The target is a protein from Streptomycetaceae, annotated as a polyketide cyclase/dehydrase/lipid transport protein. Its binding site lies mostly on beta strands and adjoining loops, where nonpolar patches sit among charged side chains, many of them arginines.

The target sequence is: MSTLEEQIDIAAPVLAAWEQLHRVHEYPRFVDGVRSAHPHGRNLAHLGVAVGDAERSVDTEITDRGRGRVMAWRTLDSLRLSGAFALLPLDPRHTRLQIRVEYDPEAVHRAFGGPRGFAQAGAIERTVRADLRHFRELVEARVGAADGPPQEP

The starting design is a helical minibinder of 93 residues: MKASKRDLRRFLRILEKYIRKGRDGEDLEEEYEEDVKEAREILKGFSDEDLRRLMHYLSTIKFKKMRKENTNAFIALGEIAYLAGEKYARRQQ

Folding the sequences together gives this model.
């Protein structure tokens, strides 16, 4: 098993970031390789994930910790992916998102690697960082649309 | 000042406990709920200055330490750190 930890600072209140994390149906907008995402109750999500030219169904269990703005998740299949998102309010308008992912490199390579690509450790790190940047863009755009154009530090 | 310095040290001891547990891969089980309860009570006594100092510390220390935590310790540290961040953000509004 391998682990990945990344973080990003977002110019948004903690609640805005938290609400975006719970918009499971919008995950295709920022998670590379997720083509569809459908919540099923509070604790499950059905994901359509790209595998080469095909799509693989992946069920994910979500655990919302509630008190600490921490969202834990794990796949319910042979992918053996799991992790957590943790939010830290830095001030009323800035939030830090930290992510930890645990994964089996061979299972990820088998499922997503294809011919020489995505499953290498460096490629996984770059993909996760890009996903975090896209997530930040979504949250910041939604806050900007609600508040208008002011840019305050 | 003496009381606020003591409260800051108490909160930091709880944080460092979970940083260490994450680093060492220790289990969270039986003590976690009491630590969260204690952390919440300690924060009730924090001045705005204490919270500002704690948030500065969290912005540097949490980043460094959380890269080595196991997932359960990552979750616990995140929940405990959030208590401080939430209170700080509310006071700044």

All structures and outcomes here come from computation, and none from experiment.

At the start, the binder engages mainly through helix 4. Its F74 rests on target A84, A86, Q98, I99 and R100, and its T71 hydrogen-bonds to target R100 and E102. Binder I75, E79 and Y82 cover the region around target V70, while the end of the helix reaches target L90, D91 and P92. From helix 3, M55 and S59 meet target L88 and R96, respectively. Each candidate is made by mutating the baseline, meaning the best binder so far, and is compared with it.

With I75E, the binder may well bind the target far less avidly. The isoleucine, in helix 4, lies against target R65, V70 and A84. Glutamate still touches R65 and V70 and forms a salt bridge with the arginine, but loses A84. The likely lesson is that a new charge pair cannot repay the cost of putting a carboxylate on this nonpolar patch. I75 stays.

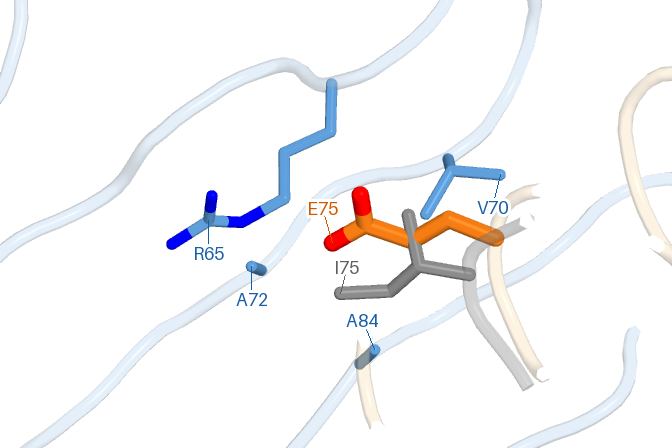
I75E is shown with target R65, V70, A72 and A84, with the old side chain in gray, the new one in orange and target residues in blue. These views use one predicted model apiece and draw its polar contacts as dashes; the description keeps to bonds found in a majority of the models.

If I80V is made, binding is probably much improved. Neither side chain at this helix 4 position keeps a lasting contact with the target. Elsewhere, binder M55 gains contact with target L90, and binder S59 and M66 gain backbone hydrogen bonds to target Q98 and R100, while binder Y82 leaves target V14. The smaller side chain may let the helices settle so that helix 3 fits the strands more closely. This candidate becomes the baseline.

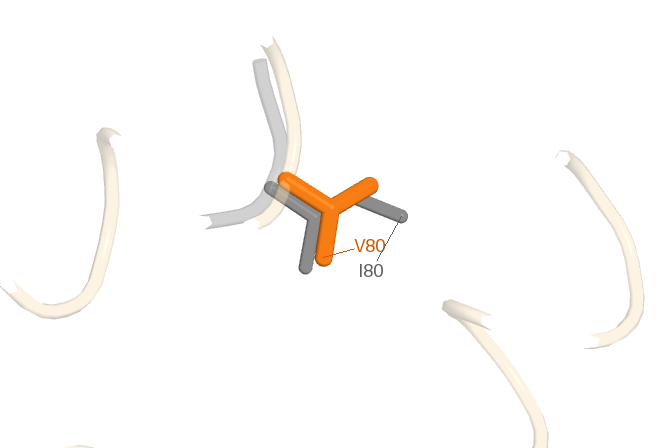
I80V is shown with no target residue near enough to draw.

Set against that baseline, the E29D candidate is predicted to be far inferior. E29, in a binder loop, lies against target R65 and forms salt bridges with it and target R67. Aspartate has the same charge but is one methylene shorter, and it holds neither arginine. Binder M55 also loses target L90, and binder S59 loses its hydrogen bonds to target R96 and Q98, so the cost may reflect both shorter reach and a shifted helix 3. E29 is retained.

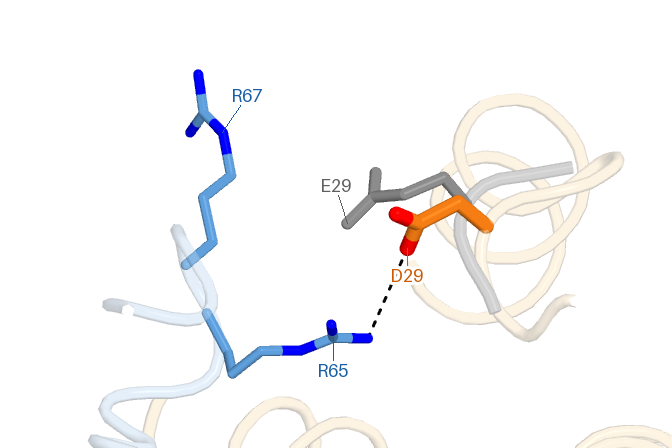
E29D is shown with target R65 and R67.

Should the binder carry E79H, its affinity is expected to fall sharply. In helix 4, E79 contacts target R65, G68 and V70 and pairs with the charge of R65. Histidine keeps G68 and V70, touches target R67 and hydrogen-bonds to its backbone, but gives up R65. A mostly neutral ring seems a poor substitute for an acid among these arginines, and the baseline stands.

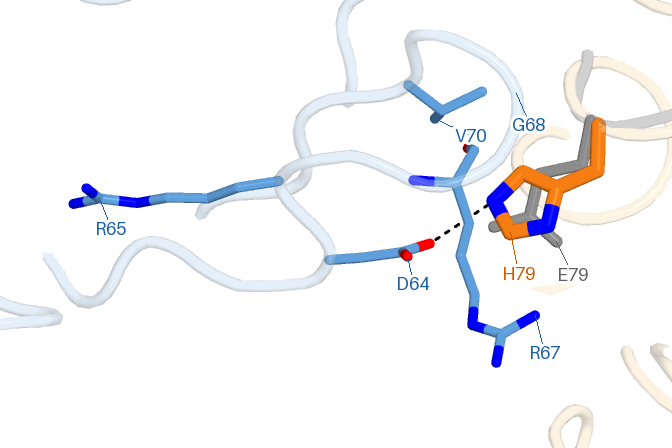
E79H is shown with target D64, R65, R67, G68 and V70.

Modelling Y32E together with Q93K suggests much poorer binding. In helix 2, the tyrosine's contact with target R67 gives way to a glutamate salt bridge with target R65, while binder E29 loses its bridges to both arginines. At the binder's C-terminus, lysine drops the contact that glutamine makes with target P92. The neighboring acids may compete, but the loss cannot be assigned to either mutation alone. Neither is kept.

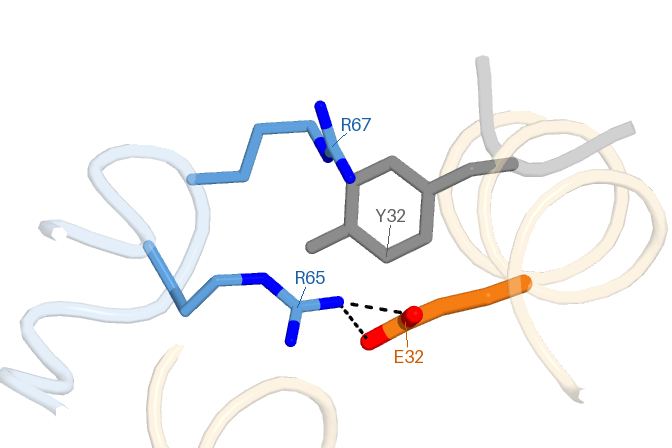
Y32E is shown with target R65 and R67.

With G85F, the binder is predicted to hold the target far less tightly. G85, in helix 4, only grazes target L88 and P89. The phenylalanine candidate yields no reliable bound structure, so its contacts cannot be read. A large ring plausibly has no room where the helix passes so close to the target. The glycine remains.

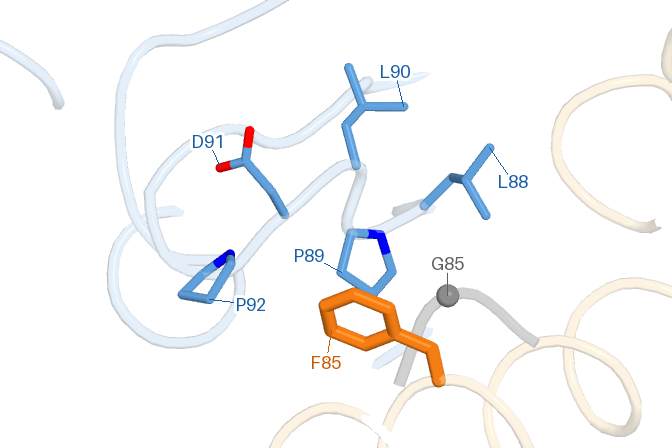
G85F is shown with target L88, P89, L90, D91 and P92.

If Y18R and T60V are made together, binding is probably improved. Y18, in helix 1, has no stable target contact, and the arginine replacing it sits near target R65, a like charge that would normally repel it. In helix 3, threonine and valine alike only brush target R96, although nearby binder F63 gains contact with target E6. These contacts do not readily explain the gain, and neither mutation can be credited alone. Both join I80V in the baseline.

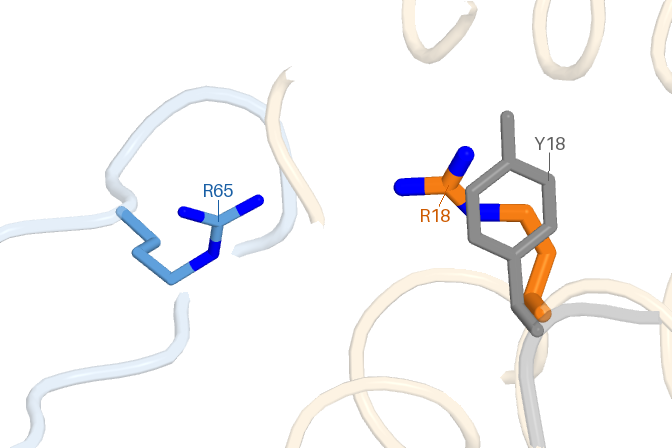
Y18R is shown with target R65.

The Q92N candidate is indistinguishable from this baseline in computed binding. Near the end of helix 4, either amide rests on target P92, and binder Y88 picks up a contact with target D91. The shorter side chain apparently does the same job, so the mutation is not adopted.

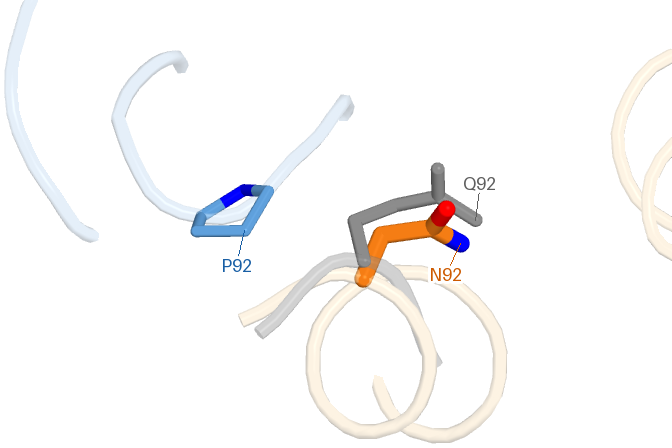
Q92N is shown with target P92.

Should the binder carry E69L, its predicted affinity holds steady. This loop residue hydrogen-bonds to target R100 through the backbone, which leucine can do as well as glutamate, and that probably explains the tolerance. Nearby, binder T71 gains a backbone hydrogen bond to target E102 and loses its packing against R100. The baseline keeps E69.

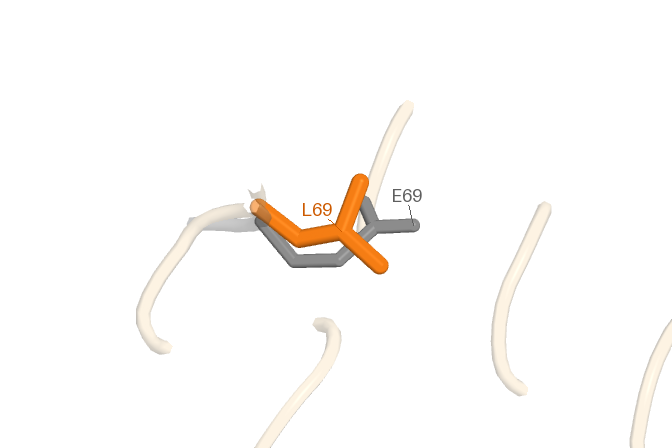
E69L is shown with no target residue close enough to include.

Modelling E33L with M66L suggests essentially unchanged binding. Helix 2 loses the salt bridge from E33 to target R67. In helix 3, the backbone hydrogen bond from position 66 to target R100 fades to a slight touch, and F63 leaves target E6. Meanwhile, binder D27 forms salt bridges with target R65 and R67, so another acid may be compensating. The pair is not carried forward.

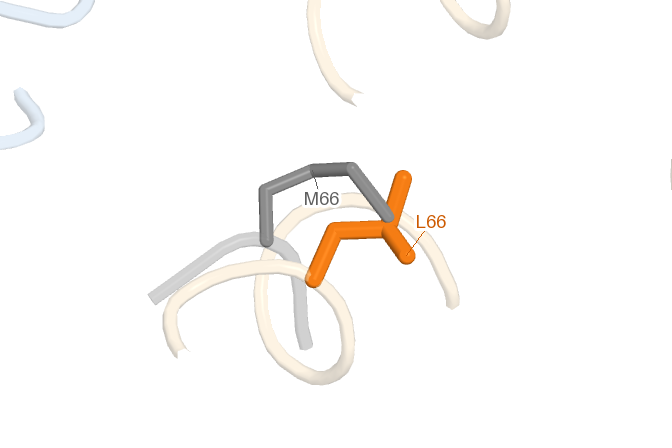
M66L is shown with no target residue within drawing range.

With R67K and A89K, the binder may well bind much as before, according to the prediction. The binder's own R67, in helix 3, only skims target T3, E5 and R100, whereas lysine hydrogen-bonds to T3 and forms a salt bridge with E5. In helix 4, K89 extends the alanine's contact with target D91 to target P89 and P92. The added contacts bring no clear benefit, perhaps because flexible, charged side chains are costly to fix in place and strip of water. Both mutations are set aside.

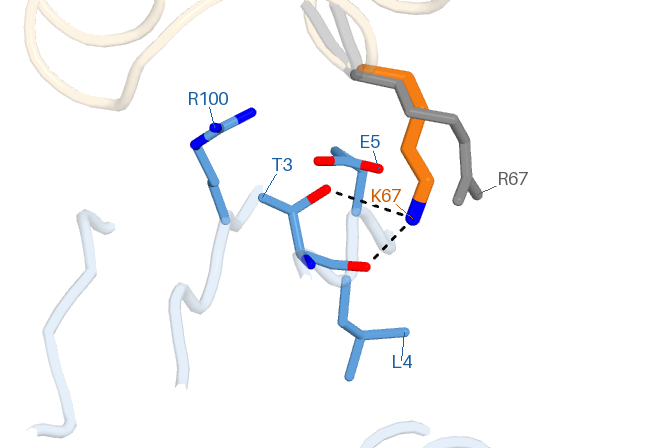
Binder R67K is shown with target T3, L4, E5 and R100.

If G85L is made, binding is probably compromised. Leucine presses against target L88 and P89, which glycine hardly reaches. Binder Y82 gains a hydrogen bond to target R69 and binder A89 meets target P89, but binder Y88 loses target L90. Taken with the phenylalanine result, this suggests that bulk here disturbs the seating of helix 4 even when it adds contacts. G85 stays.

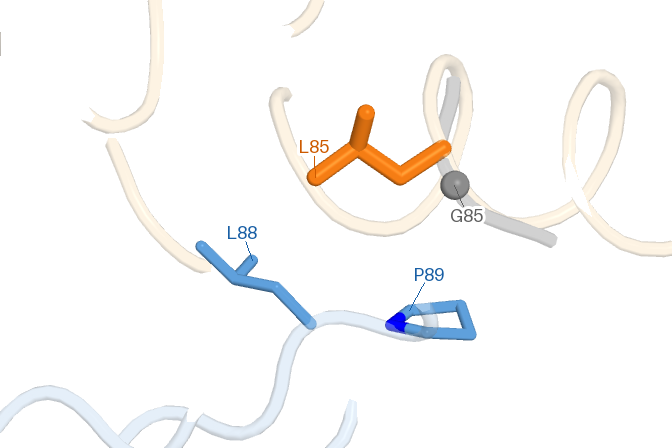
G85L is shown with target L88 and P89.

Compared with the baseline, the L28A candidate shows about the same modelled binding. The loop leucine leans on target R65, while alanine makes only a glancing contact with target R67. Binder E79 loses target G68, and binder R18 is no longer close to target R65. Reduced repulsion may offset the lost packing, or that packing may matter little. The baseline is unchanged.

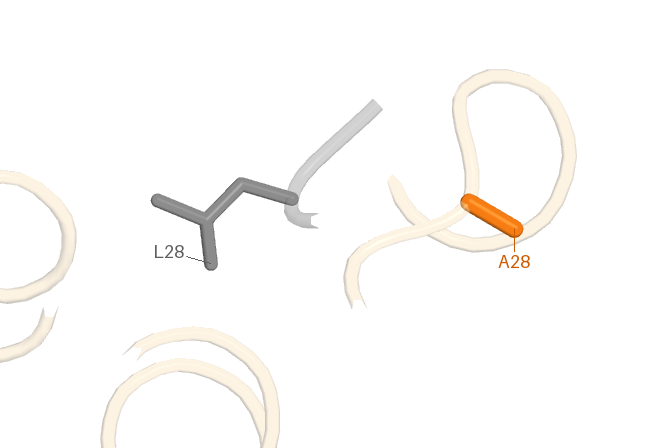
L28A is shown with the old binder laid onto the new pose and no target residue near enough to draw.

Should the binder carry Q92S, its affinity is expected to stay level. Serine touches target P92 from the end of helix 4, as glutamine and asparagine do, so this contact seems insensitive to the length of a polar side chain. Q92 is left in place.

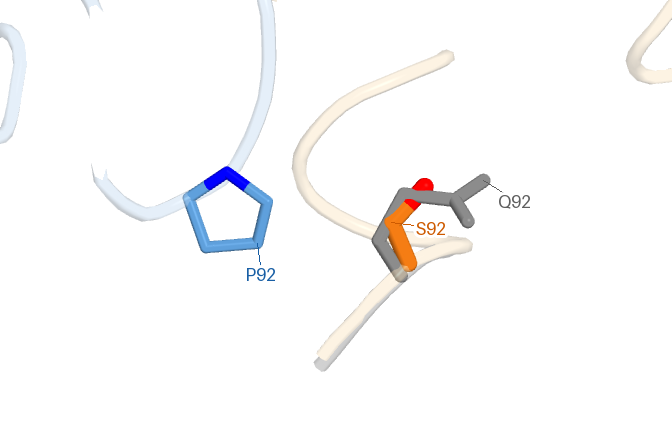
Q92S is shown with target P92.

Modelling Y32Q suggests no real change in binding. The helix 2 tyrosine lies against target R67, whereas glutamine scarcely reaches it or target R65. Binder E33 gains packing against target R67 as binder E29 loses its salt bridge to that residue. The ring thus appears dispensable in this baseline, though that does not reveal whether Y32E or Q93K causes the earlier loss. The mutation is not kept.

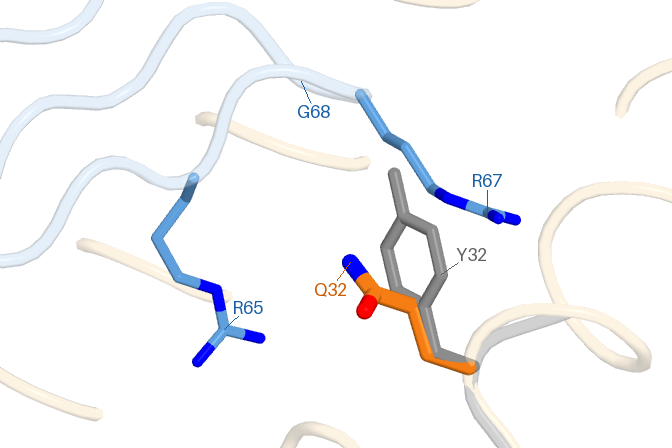
Y32Q is shown with target R65, R67 and G68.

The best design overall carries Y18R, T60V and I80V. Its interface is modelled with confidence, and it is predicted to bind far better than the starting design.

Its sequence is: MKASKRDLRRFLRILEKRIRKGRDGEDLEEEYEEDVKEAREILKGFSDEDLRRLMHYLSVIKFKKMRKENTNAFIALGEVAYLAGEKYARRQQ

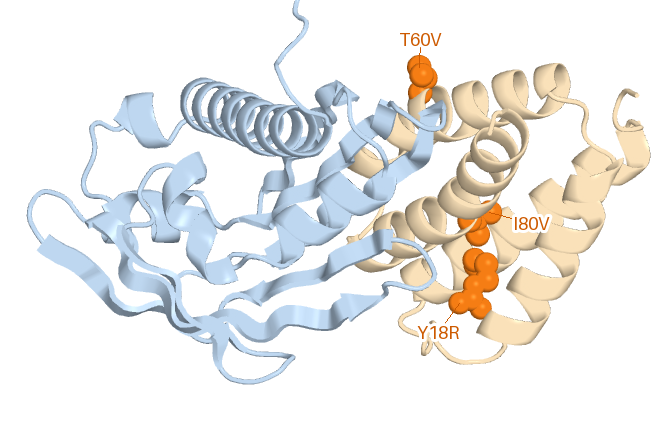
The whole final complex is shown with the target in pale blue, the binder in pale orange and the side chains that differ from the start as orange spheres.

For this target, the predictions favor a binder that lays helix 4 closely across the strands. That means nonpolar I75 over target V70 and A84, acidic E79 beside target R65, and tiny G85 opposite target L88 and P89. The binder's aromatic F74 and Y82 and hydrogen-bonding T71 also carry the modelled interface, though no candidate tests them. Helix 3 and the following loop add backbone hydrogen bonds to target Q98 and R100, and valine at binder position 80 appears to help indirectly. Binder R18 and V60 are favored as a pair, for reasons that remain unclear.

The predictions also favor acids long enough to reach target R65 and R67, with glutamate preferred to aspartate at binder position 29, although not every salt bridge in that region is needed. Binder positions 28, 69 and 92 tolerate the substitutions tried without gaining from them. What the predictions argue against is an acid at binder position 75, loss of the acid at 79, bulk at 85 and the combination of Y32E with Q93K, even where such a mutation creates a new contact.